The starting design was an antibody Fv set against a mostly helical face of a TetR-like C-terminal domain-containing protein from Catenulispora.

Target sequence: TIPDPFTALVAELTDFQRGVSRPGRLSLVGTMLQENTDPQVQQRYQARVIHPRRHRITAILQAAQALGQIDHDADLTLAVPMCTGTWYGRALAGDPIPTDWPTRTATLVWRALGGEAREAQS

Starting design: VH: EVQLVESGGGLVQPGGSLRLSCVASGFYFYYYDHNWVRQAPGKGLEWLSYIDADEEYTYYADSVKGRFTISRDNAKNSMYLQMNSLRAEDTAVYYCVRKYRDIFSDFDYKNHHSWGQGTLVTVSS VL: DIVMTQSPLSLPVTPGEPASISCRSSQSLLFLGISELDWYLQKPGQSPQLLIYLASNRASGVPDRFSGSGSGTDFTLKISRVEAEDVGVYYCMQSVTHYTFGQGTRLEIK

Modelled complex:
């Protein structure tokens, strides 16, 4: 079990921001969205990049549900992609990504799921 | 600290069965995929089986397919290998291995493949 | 299946001298700029210990005399100055699919 789901989500999003900001990573995301990309390459990208992070975020939000920190019936199907989606939305628009994006995004996700912002433990 | 501890090895006759356990600590077990790997005396390493974090996918080496079954219990931080129809050539030290899965994650060395100490299975009359 | 071939299989070395171990895969291990090739050392009586991950990254606590290089199909582990504690069997492993291991290289002190 995850004893502090909010802090765990901030850590996941912090790691996501660092990883996707490395040179070439955003261009790779764009390539994987193209319809003509080799399906075997897309499948490996899903298995080795996308699905592991989504799995961990899902587990974090499920722990938050079990602890009563967000609504028991919260829609995790959409909540999970909401966690990383704002990063991509700002990047696509050419907007700067705030350095506190992980905490601000986790806060918004908690509120959207019926919870209140919690302080990440250091 | 990451720890994987195998147990359940021992002496068994050909045709017999054993169930190996691997108990994990020091990390969030349900985040990770896991494998069984064995090493026969004086021989190299042989991969046997894989199970993903939410039990959607399992894979087996041809040498054990149909005889061995991998499973996990995330609530107990445990993985298992049920070994049936054992043969003399199954004699080996059996290792539980946590798979380094997320190649874009910058979490420190905690995401690399991690090995237990092994448990000895001897199949002999 | 991806076949991993190590050479040499036996490597006697004088202490203080360099050592080099080669590993070749039957298919490219390269994916998205990353080669999924690890190096392990199995000291006598112990389980395998990670030395190098993703071709060139030293694992925590591994001395800087160990280095990995290569990409795609050809990989090399180098020890700049061999010490007595380096004795054991070295394995390369690919993790692109299920794991596949090289045959092992036994490093011994002359």
């Amino acid at each position: 079990t995850i004893p502090d789901p909010f802090t765990a989500l901030v850590a996941e999003l912090t790691d996501f921001q660092r990883g996707v900001s490395r040179p070439g990573r955003l261009s790779l995301v764009g390539t994987m969205l193209q319809e003509n990309t080799d399906p075997q390459v897309q499948q490996r990208y899903q298995a080795r990049v996308i699905h592991p992070r989504r799995h961990r975020i899902t587990a974090i939000l499920q722990a938050a549900q079990a602890l009563g920190q967000i609504d028991h019936d919260a829609d995790l199907t959409l909540a999970v992609p909401m966690c990383t989606g704002t990063w991509y939305g700002r990047a696509l628009a050419g907007d700067p990504i705030p350095t506190d994006w992980p905490t601000r995004t986790a806060t918004l996700v908690w509120r959207a799921l019926g919870g209140e912002a919690r302080e990440a433990q250091s | 600290e990451v720890q994987l501890v195998e147990s359940g090895g021992g002496l068994v006759q050909p045709g017999g069965s054993l169930r190996l356990s691997c108990v994990a600590s020091g990390f969030y077990f349900y985040y990770y995929d896991h494998n069984w790997v064995r090493q026969a005396p004086g021989k190299g390493l042989e991969w046997l089986s894989y199970i993903d974090a939410d039990e959607e996918y399992t894979y087996y080496a041809d040498s054990v397919k149909g005889r061995f079954t991998i499973s996990r219990d995330n609530a107990k931080n445990s993985m298992y290998l049920q070994m049936n129809s054992l043969r003399a050539e199954d004699t080996a030290v059996y290792y539980c291995v946590r798979k380094y899965r997320d190649i874009f994650s910058d979490f420190d060395y905690k995401n690399h493949h991690s090995w237990g100490q092994g448990t000895l299975v001897t199949v002999s009359s | 299946d991806i076949v991993m071939t190590q050479s040499p299989l036996s490597l006697p070395v004088t202490p203080g001298e360099p050592a080099s171990i080669s590993c070749r895969s039957s298919q490219s291990l390269l994916f998205l700029g990353i080669s999924e090739l690890d190096w392990y050392l199995q000291k006598p009586g112990q389980s395998p210990q990670l030395l190098i991950y993703l071709a060139s990254n030293r694992a925590s606590g591994v001395p800087d005399r160990f280095s990995g290089s290569g990409s795609g199909t050809d990989f090399t582990l180098k020890i700049s100055r061999v010490e007595a504690e380096d004795v054991g069997v070295y394995y390369c492993m690919q993790s692109v699919t299920h794991y596949t291991f090289g045959q092992g290289t036994r490093l011994e002190i002359k």

All structures and binding outcomes here were computed predictions, not measurements. Numbering runs sequentially along each chain. Antibody residues are marked heavy or light, and the rest belong to the target.

CDR-H3 made much of the contact. Its backbone hydrogen-bonded to Arg48 and Asp15, heavy Phe104 rested against Arg25, Leu28 and Val49, and heavy Asp102 and heavy Asp106 formed salt bridges with Arg56 and Arg22, respectively. Heavy Tyr30 and heavy Tyr31 lay against Ile2, while light Glu36 paired with Arg48.

The first candidate put phenylalanine in place of heavy Tyr31 and tryptophan in place of heavy Phe104. It ranked higher and became the reference, the design to build on and compare against. Heavy Phe31 kept Ile2 and Arg56 and added Ala59 and Ile60. Heavy Trp104 retained its predecessor's neighbors, reached Val29 and gained a backbone hydrogen bond with Arg25. Fuller nonpolar packing at either site may have helped.

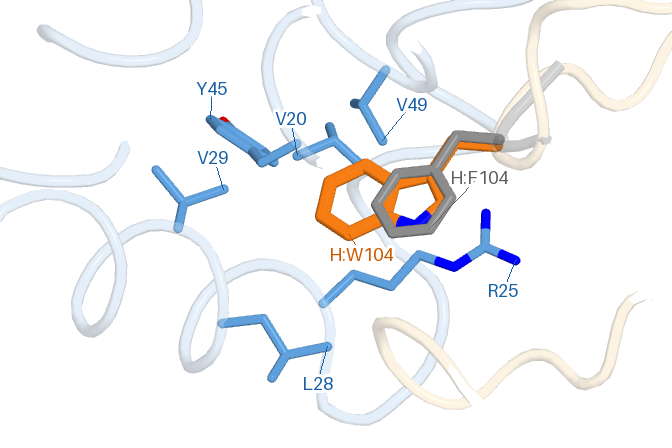
Tryptophan in place of heavy Phe104 near Arg25, Leu28, Val29 and Val49, with the old side chain gray, the new one orange and target residues blue. In every panel, a dashed line is a polar contact in that particular model; some don't hold up in repeat predictions, and the text doesn't count them.

Lysine in place of heavy Asp106, with tryptophan in place of light Glu36, was predicted to be very harmful. No reliable pose emerged, so the new contacts were unknown. Removing the acidic partners of Arg22 and Arg48 was a plausible cause.

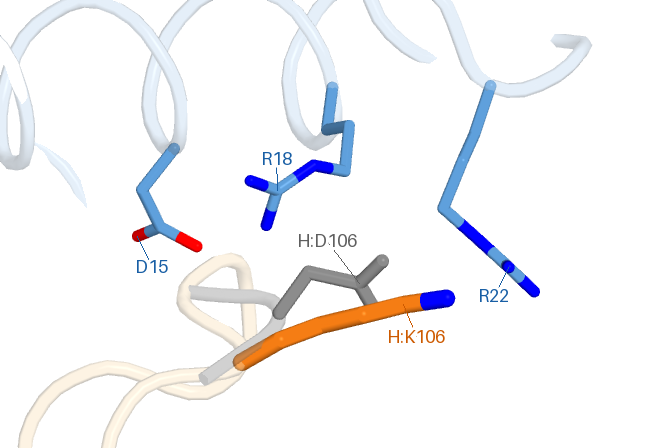
Lysine in place of heavy Asp106, with Asp15, Arg18 and Arg22.

Another candidate combined lysine in place of heavy Asp106 with arginine in place of light Phe31, and it ranked lower. The lysine preserved the backbone hydrogen bond to Asp15 but lost the Arg22 salt bridge. Light Arg31 gave up the ring's contact with Tyr45 and brought positive charge close to Arg44. Both substitutions seemed poorly matched to their arginine-rich surroundings.

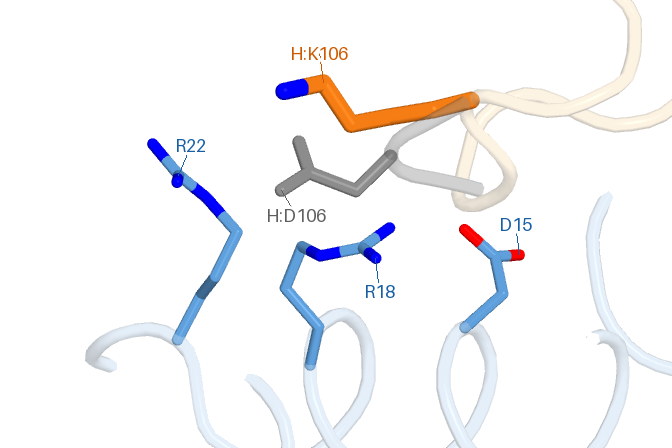
Lysine in place of heavy Asp106, beside Asp15, Arg18 and Arg22.

With glutamine in place of heavy Trp104 and tryptophan in place of light Glu36, the predicted effect was strongly negative. The antibody could not be placed with confidence. Losing the large ring against Leu28, Val29 and Val49, the acid beside Arg48, or both could have been responsible.

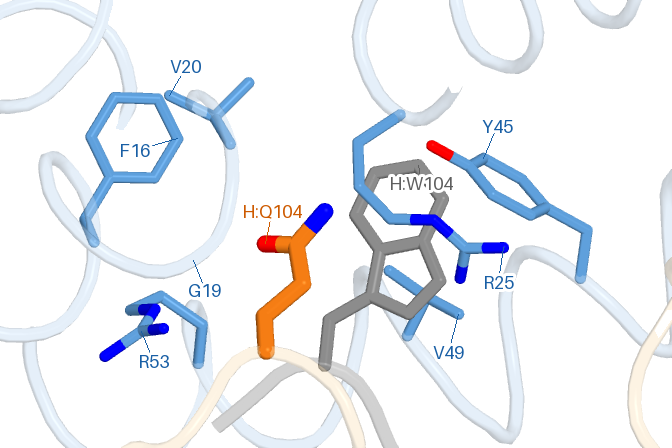
Glutamine in place of heavy Trp104, with Val20, Arg25, Tyr45 and Val49.

Phenylalanine in place of both heavy Tyr28 and heavy Asp54 was expected to reduce affinity. Heavy Phe28 lost the tyrosine's hold on the target's N-terminus, and heavy Phe54 traded a hydrogen bond to His55 for packing against Ile2, Arg56 and Ala59. The pose shifted, with heavy Tyr30 leaving Ala59 and heavy Phe31 leaving Arg56. The added ring may have competed for a surface already occupied.

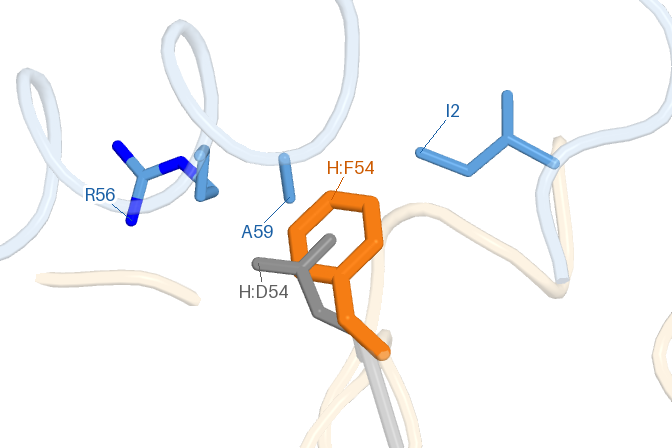
Phenylalanine in place of heavy Asp54 near Ile2, Arg56 and Ala59, with the old binder overlaid on the new pose.

Next came tyrosine in place of heavy Asp106 and glutamine in place of light Glu36, a pair predicted to be harmful. The tyrosine still met Asp15 and Arg18 but could not form a salt bridge with Arg22. The glutamine only grazed Arg44 and Arg48. Since it is close to glutamate in shape, the looser contact with Arg48 probably reflected the missing charge.

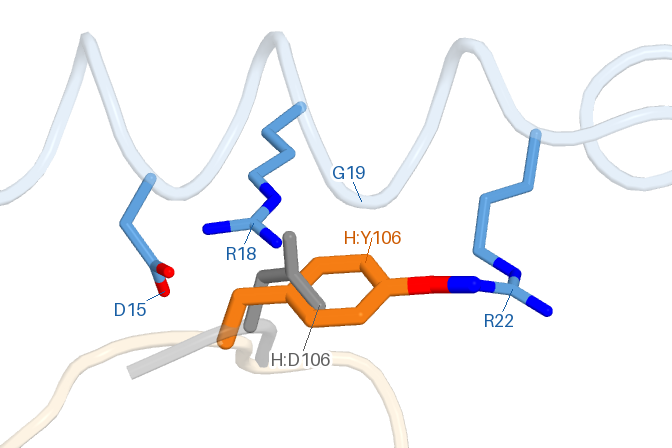
Tyrosine in place of heavy Asp106, near Asp15, Arg18 and Arg22.

The candidate with tryptophan in place of heavy Tyr30 and glutamine in place of heavy Phe31 ranked lower. The tryptophan reached Ile60 but lost the backbone hydrogen bond with His55. The glutamine kept only Arg56, letting go of Ile2, Ala59 and Ile60, a nonpolar patch that probably suited a ring better than an amide.

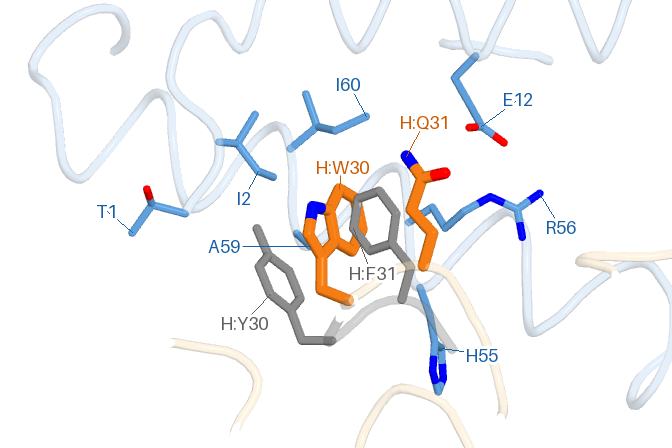
Tryptophan in place of heavy Tyr30 and glutamine in place of heavy Phe31, near Ile2, His55, Arg56, Ala59 and Ile60.

Leucine in place of both heavy Ile103 and light Val96 was predicted to be helpful, and this candidate became the reference. Heavy Leu103 stopped touching Val49 but kept its packing and backbone-to-backbone hydrogen bond with Arg48. Light Leu96 settled against Arg44, which the shorter valine had only brushed. That extra reach may have supplied the gain, though neither substitution was tested alone.

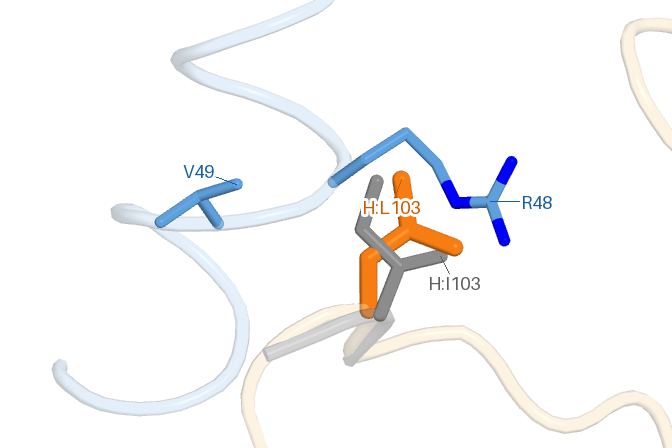
Leucine in place of heavy Ile103, beside Arg48 and Val49.

Arginine in place of heavy Tyr100, together with threonine in place of heavy Ser105, ranked far lower. The tyrosine had skimmed Arg48, and the arginine found no lasting partner. The threonine touched Asp15 without the serine's hydrogen bond. Between them, heavy Asp102 lost packing against Pro52 and Arg56, and heavy Leu103 lost its backbone bond to Arg48, suggesting a wider disturbance of the loop.

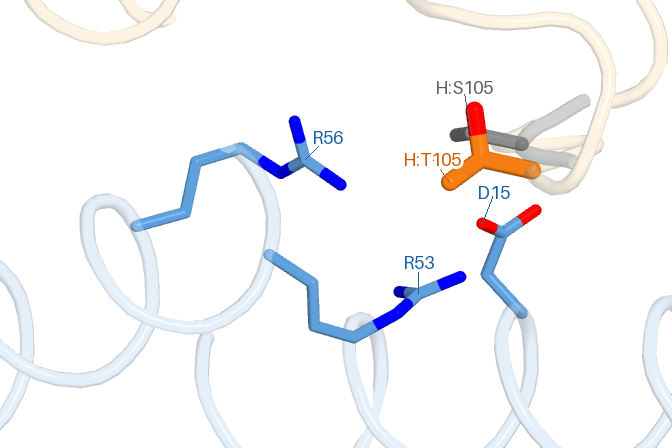
Threonine in place of heavy Ser105, near Asp15, Arg53 and Arg56.

Glutamate in place of heavy Asp106 and arginine in place of heavy Phe107 were together expected to enhance affinity, and both entered the reference. The glutamate kept the Arg22 salt bridge and gave up one with Arg18, but avoided the aspartate's close approach to negatively charged Asp15. Where the phenylalanine had simply leaned on Ala11, Glu12 and Asp15, the arginine formed salt bridges with the acids. Better charge matching apparently outweighed its nearness to Arg53 and Arg56.

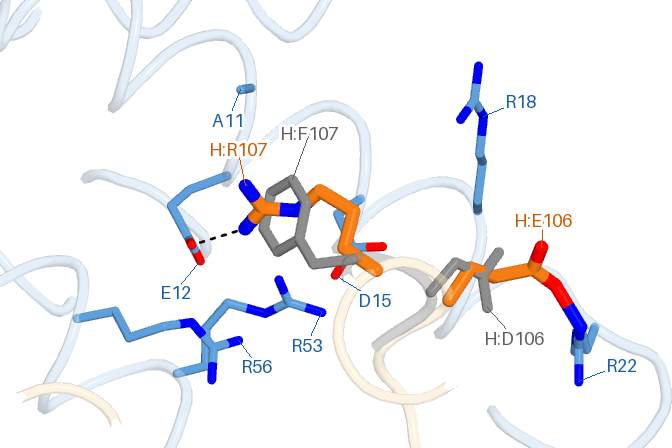
Arginine in place of heavy Phe107 and glutamate in place of heavy Asp106, near Glu12, Asp15, Arg18 and Arg22.

For tryptophan in place of heavy Arg101 and glutamate in place of heavy Leu103, the predicted effect was sharply negative. The tryptophan lay against His51 and Pro52 but lacked the arginine's hydrogen bonds with Arg48 and His51. The glutamate gained a salt bridge to Arg48, yet heavy Trp104 lost Leu28 and heavy Arg107 lost its bridge to Asp15. The new charge pairing apparently could not offset losses along the loop.

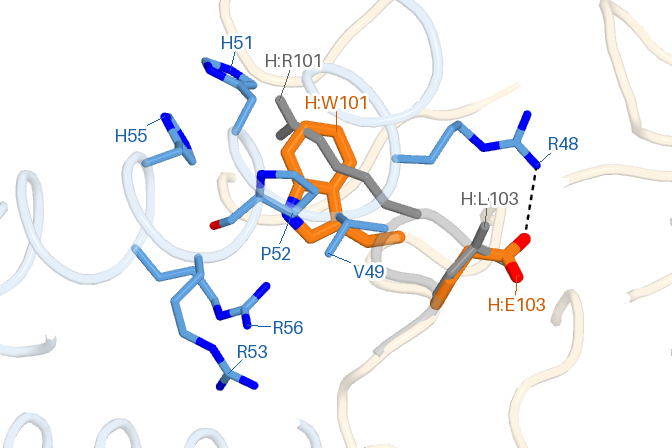
Tryptophan in place of heavy Arg101 and glutamate in place of heavy Leu103, near Arg48, His51 and Pro52.

Tyrosine in place of heavy Ser105, with arginine in place of heavy Glu106, was expected to reduce affinity greatly. The tyrosine replaced the Asp15 hydrogen bond with packing against Asp15 and Arg56. The arginine forfeited the Arg22 salt bridge and sat near Arg18, a like charge. Heavy Arg107 also lost its bridges to Glu12 and Asp15, so the added bulk or reversed charge may have unsettled that neighbor.

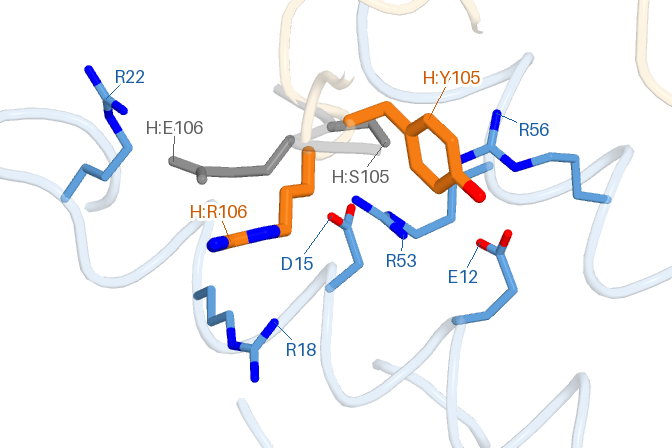
Tyrosine in place of heavy Ser105 and arginine in place of heavy Glu106, near Glu12, Asp15, Arg18 and Arg22.

Isoleucine in place of heavy Tyr28, glycine in place of heavy Ala53 and tyrosine in place of light Leu96 were jointly predicted to be harmless but no advance, leaving the reference unchanged. The isoleucine still touched Ile2, the glycine lost His55, and the tyrosine added a backbone hydrogen bond with Arg44. Gains on the light chain may have balanced losses on the heavy.

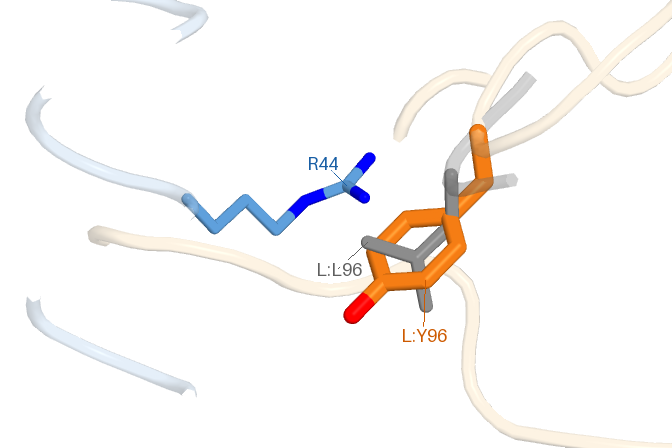
Tyrosine in place of light Leu96, beside Arg44.

A candidate carrying arginine in place of heavy Tyr30 and glycine in place of heavy Asp54 ranked lower. The arginine hydrogen-bonded to Gln62 but abandoned Ile2, His55 and Ala59. The glycine offered nothing to replace the aspartate's hydrogen bonds with His51 and His55. Thinner coverage of this patch likely explained the drop.

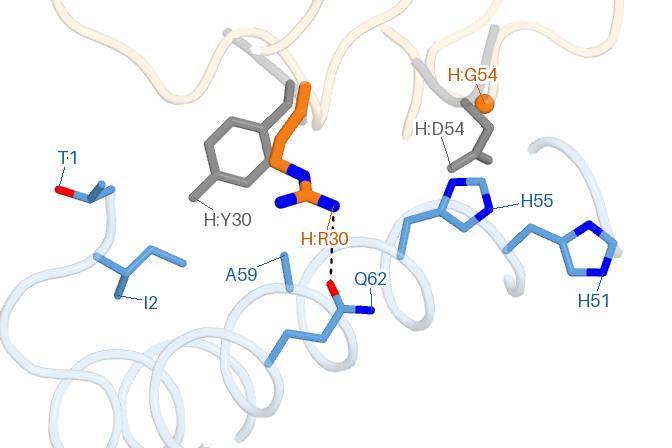
Arginine in place of heavy Tyr30 and glycine in place of heavy Asp54, near Ile2, His51, His55, Ala59 and Gln62.

With alanine in place of heavy Asp54, serine in place of heavy Arg101 and leucine in place of heavy Asp108, the predicted effect was positive, making this the reference. The alanine rested on His55 without the aspartate's hydrogen bonds. The serine kept the backbone bond to Arg48 but left His51 and Pro52, and heavy position 108 had no stable target contact before or after. These local changes did not explain the gain, though a new salt bridge from heavy Asp102 to Arg53 may have contributed.

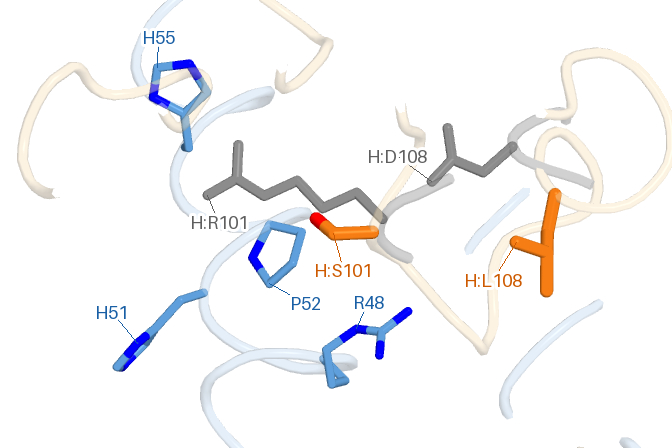
Serine in place of heavy Arg101 and leucine in place of heavy Asp108, with Arg48, His51, Pro52 and His55.

That candidate was the best overall, ranking far higher than the starting design, with a confidently predicted interface.

Final design: VH: EVQLVESGGGLVQPGGSLRLSCVASGFYFYFYDHNWVRQAPGKGLEWLSYIDAAEEYTYYADSVKGRFTISRDNAKNSMYLQMNSLRAEDTAVYYCVRKYSDLWSERLYKNHHSWGQGTLVTVSS VL: DIVMTQSPLSLPVTPGEPASISCRSSQSLLFLGISELDWYLQKPGQSPQLLIYLASNRASGVPDRFSGSGSGTDFTLKISRVEAEDVGVYYCMQSLTHYTFGQGTRLEIK

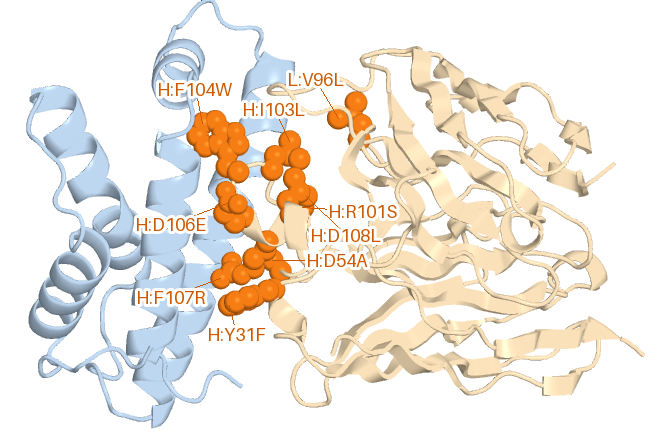
The whole final complex, with the target pale blue, the binder pale orange and side chains that differ from the start shown as orange spheres.

Because substitutions always came in groups, the preferences at single positions remain inferences. The predictions favored a CDR-H3 that held Arg48 through backbone hydrogen bonds at heavy 101 and 103, with a large aromatic at heavy 104 against Val20, Leu28, Val29 and Val49. They also favored local charge matching: acids at heavy 102, heavy 106 and light 36 facing target arginines, arginine at heavy 107 facing Glu12, and a small serine at heavy 105 bonding to Asp15. Around that core, the preferred designs had aromatic rings at heavy 30 and 31 beside Ile2, plus a ring at light 31 and leucine at light 96 against Arg44.

The predictions disfavored removing the negative charge at heavy 106 or light 36, exchanging those interface rings for polar or charged side chains, and adding bulk at heavy 54, 101 or 105. New contacts tended to accompany predicted gains when the CDR-H3 bonds to Arg48 and Asp15 stayed intact.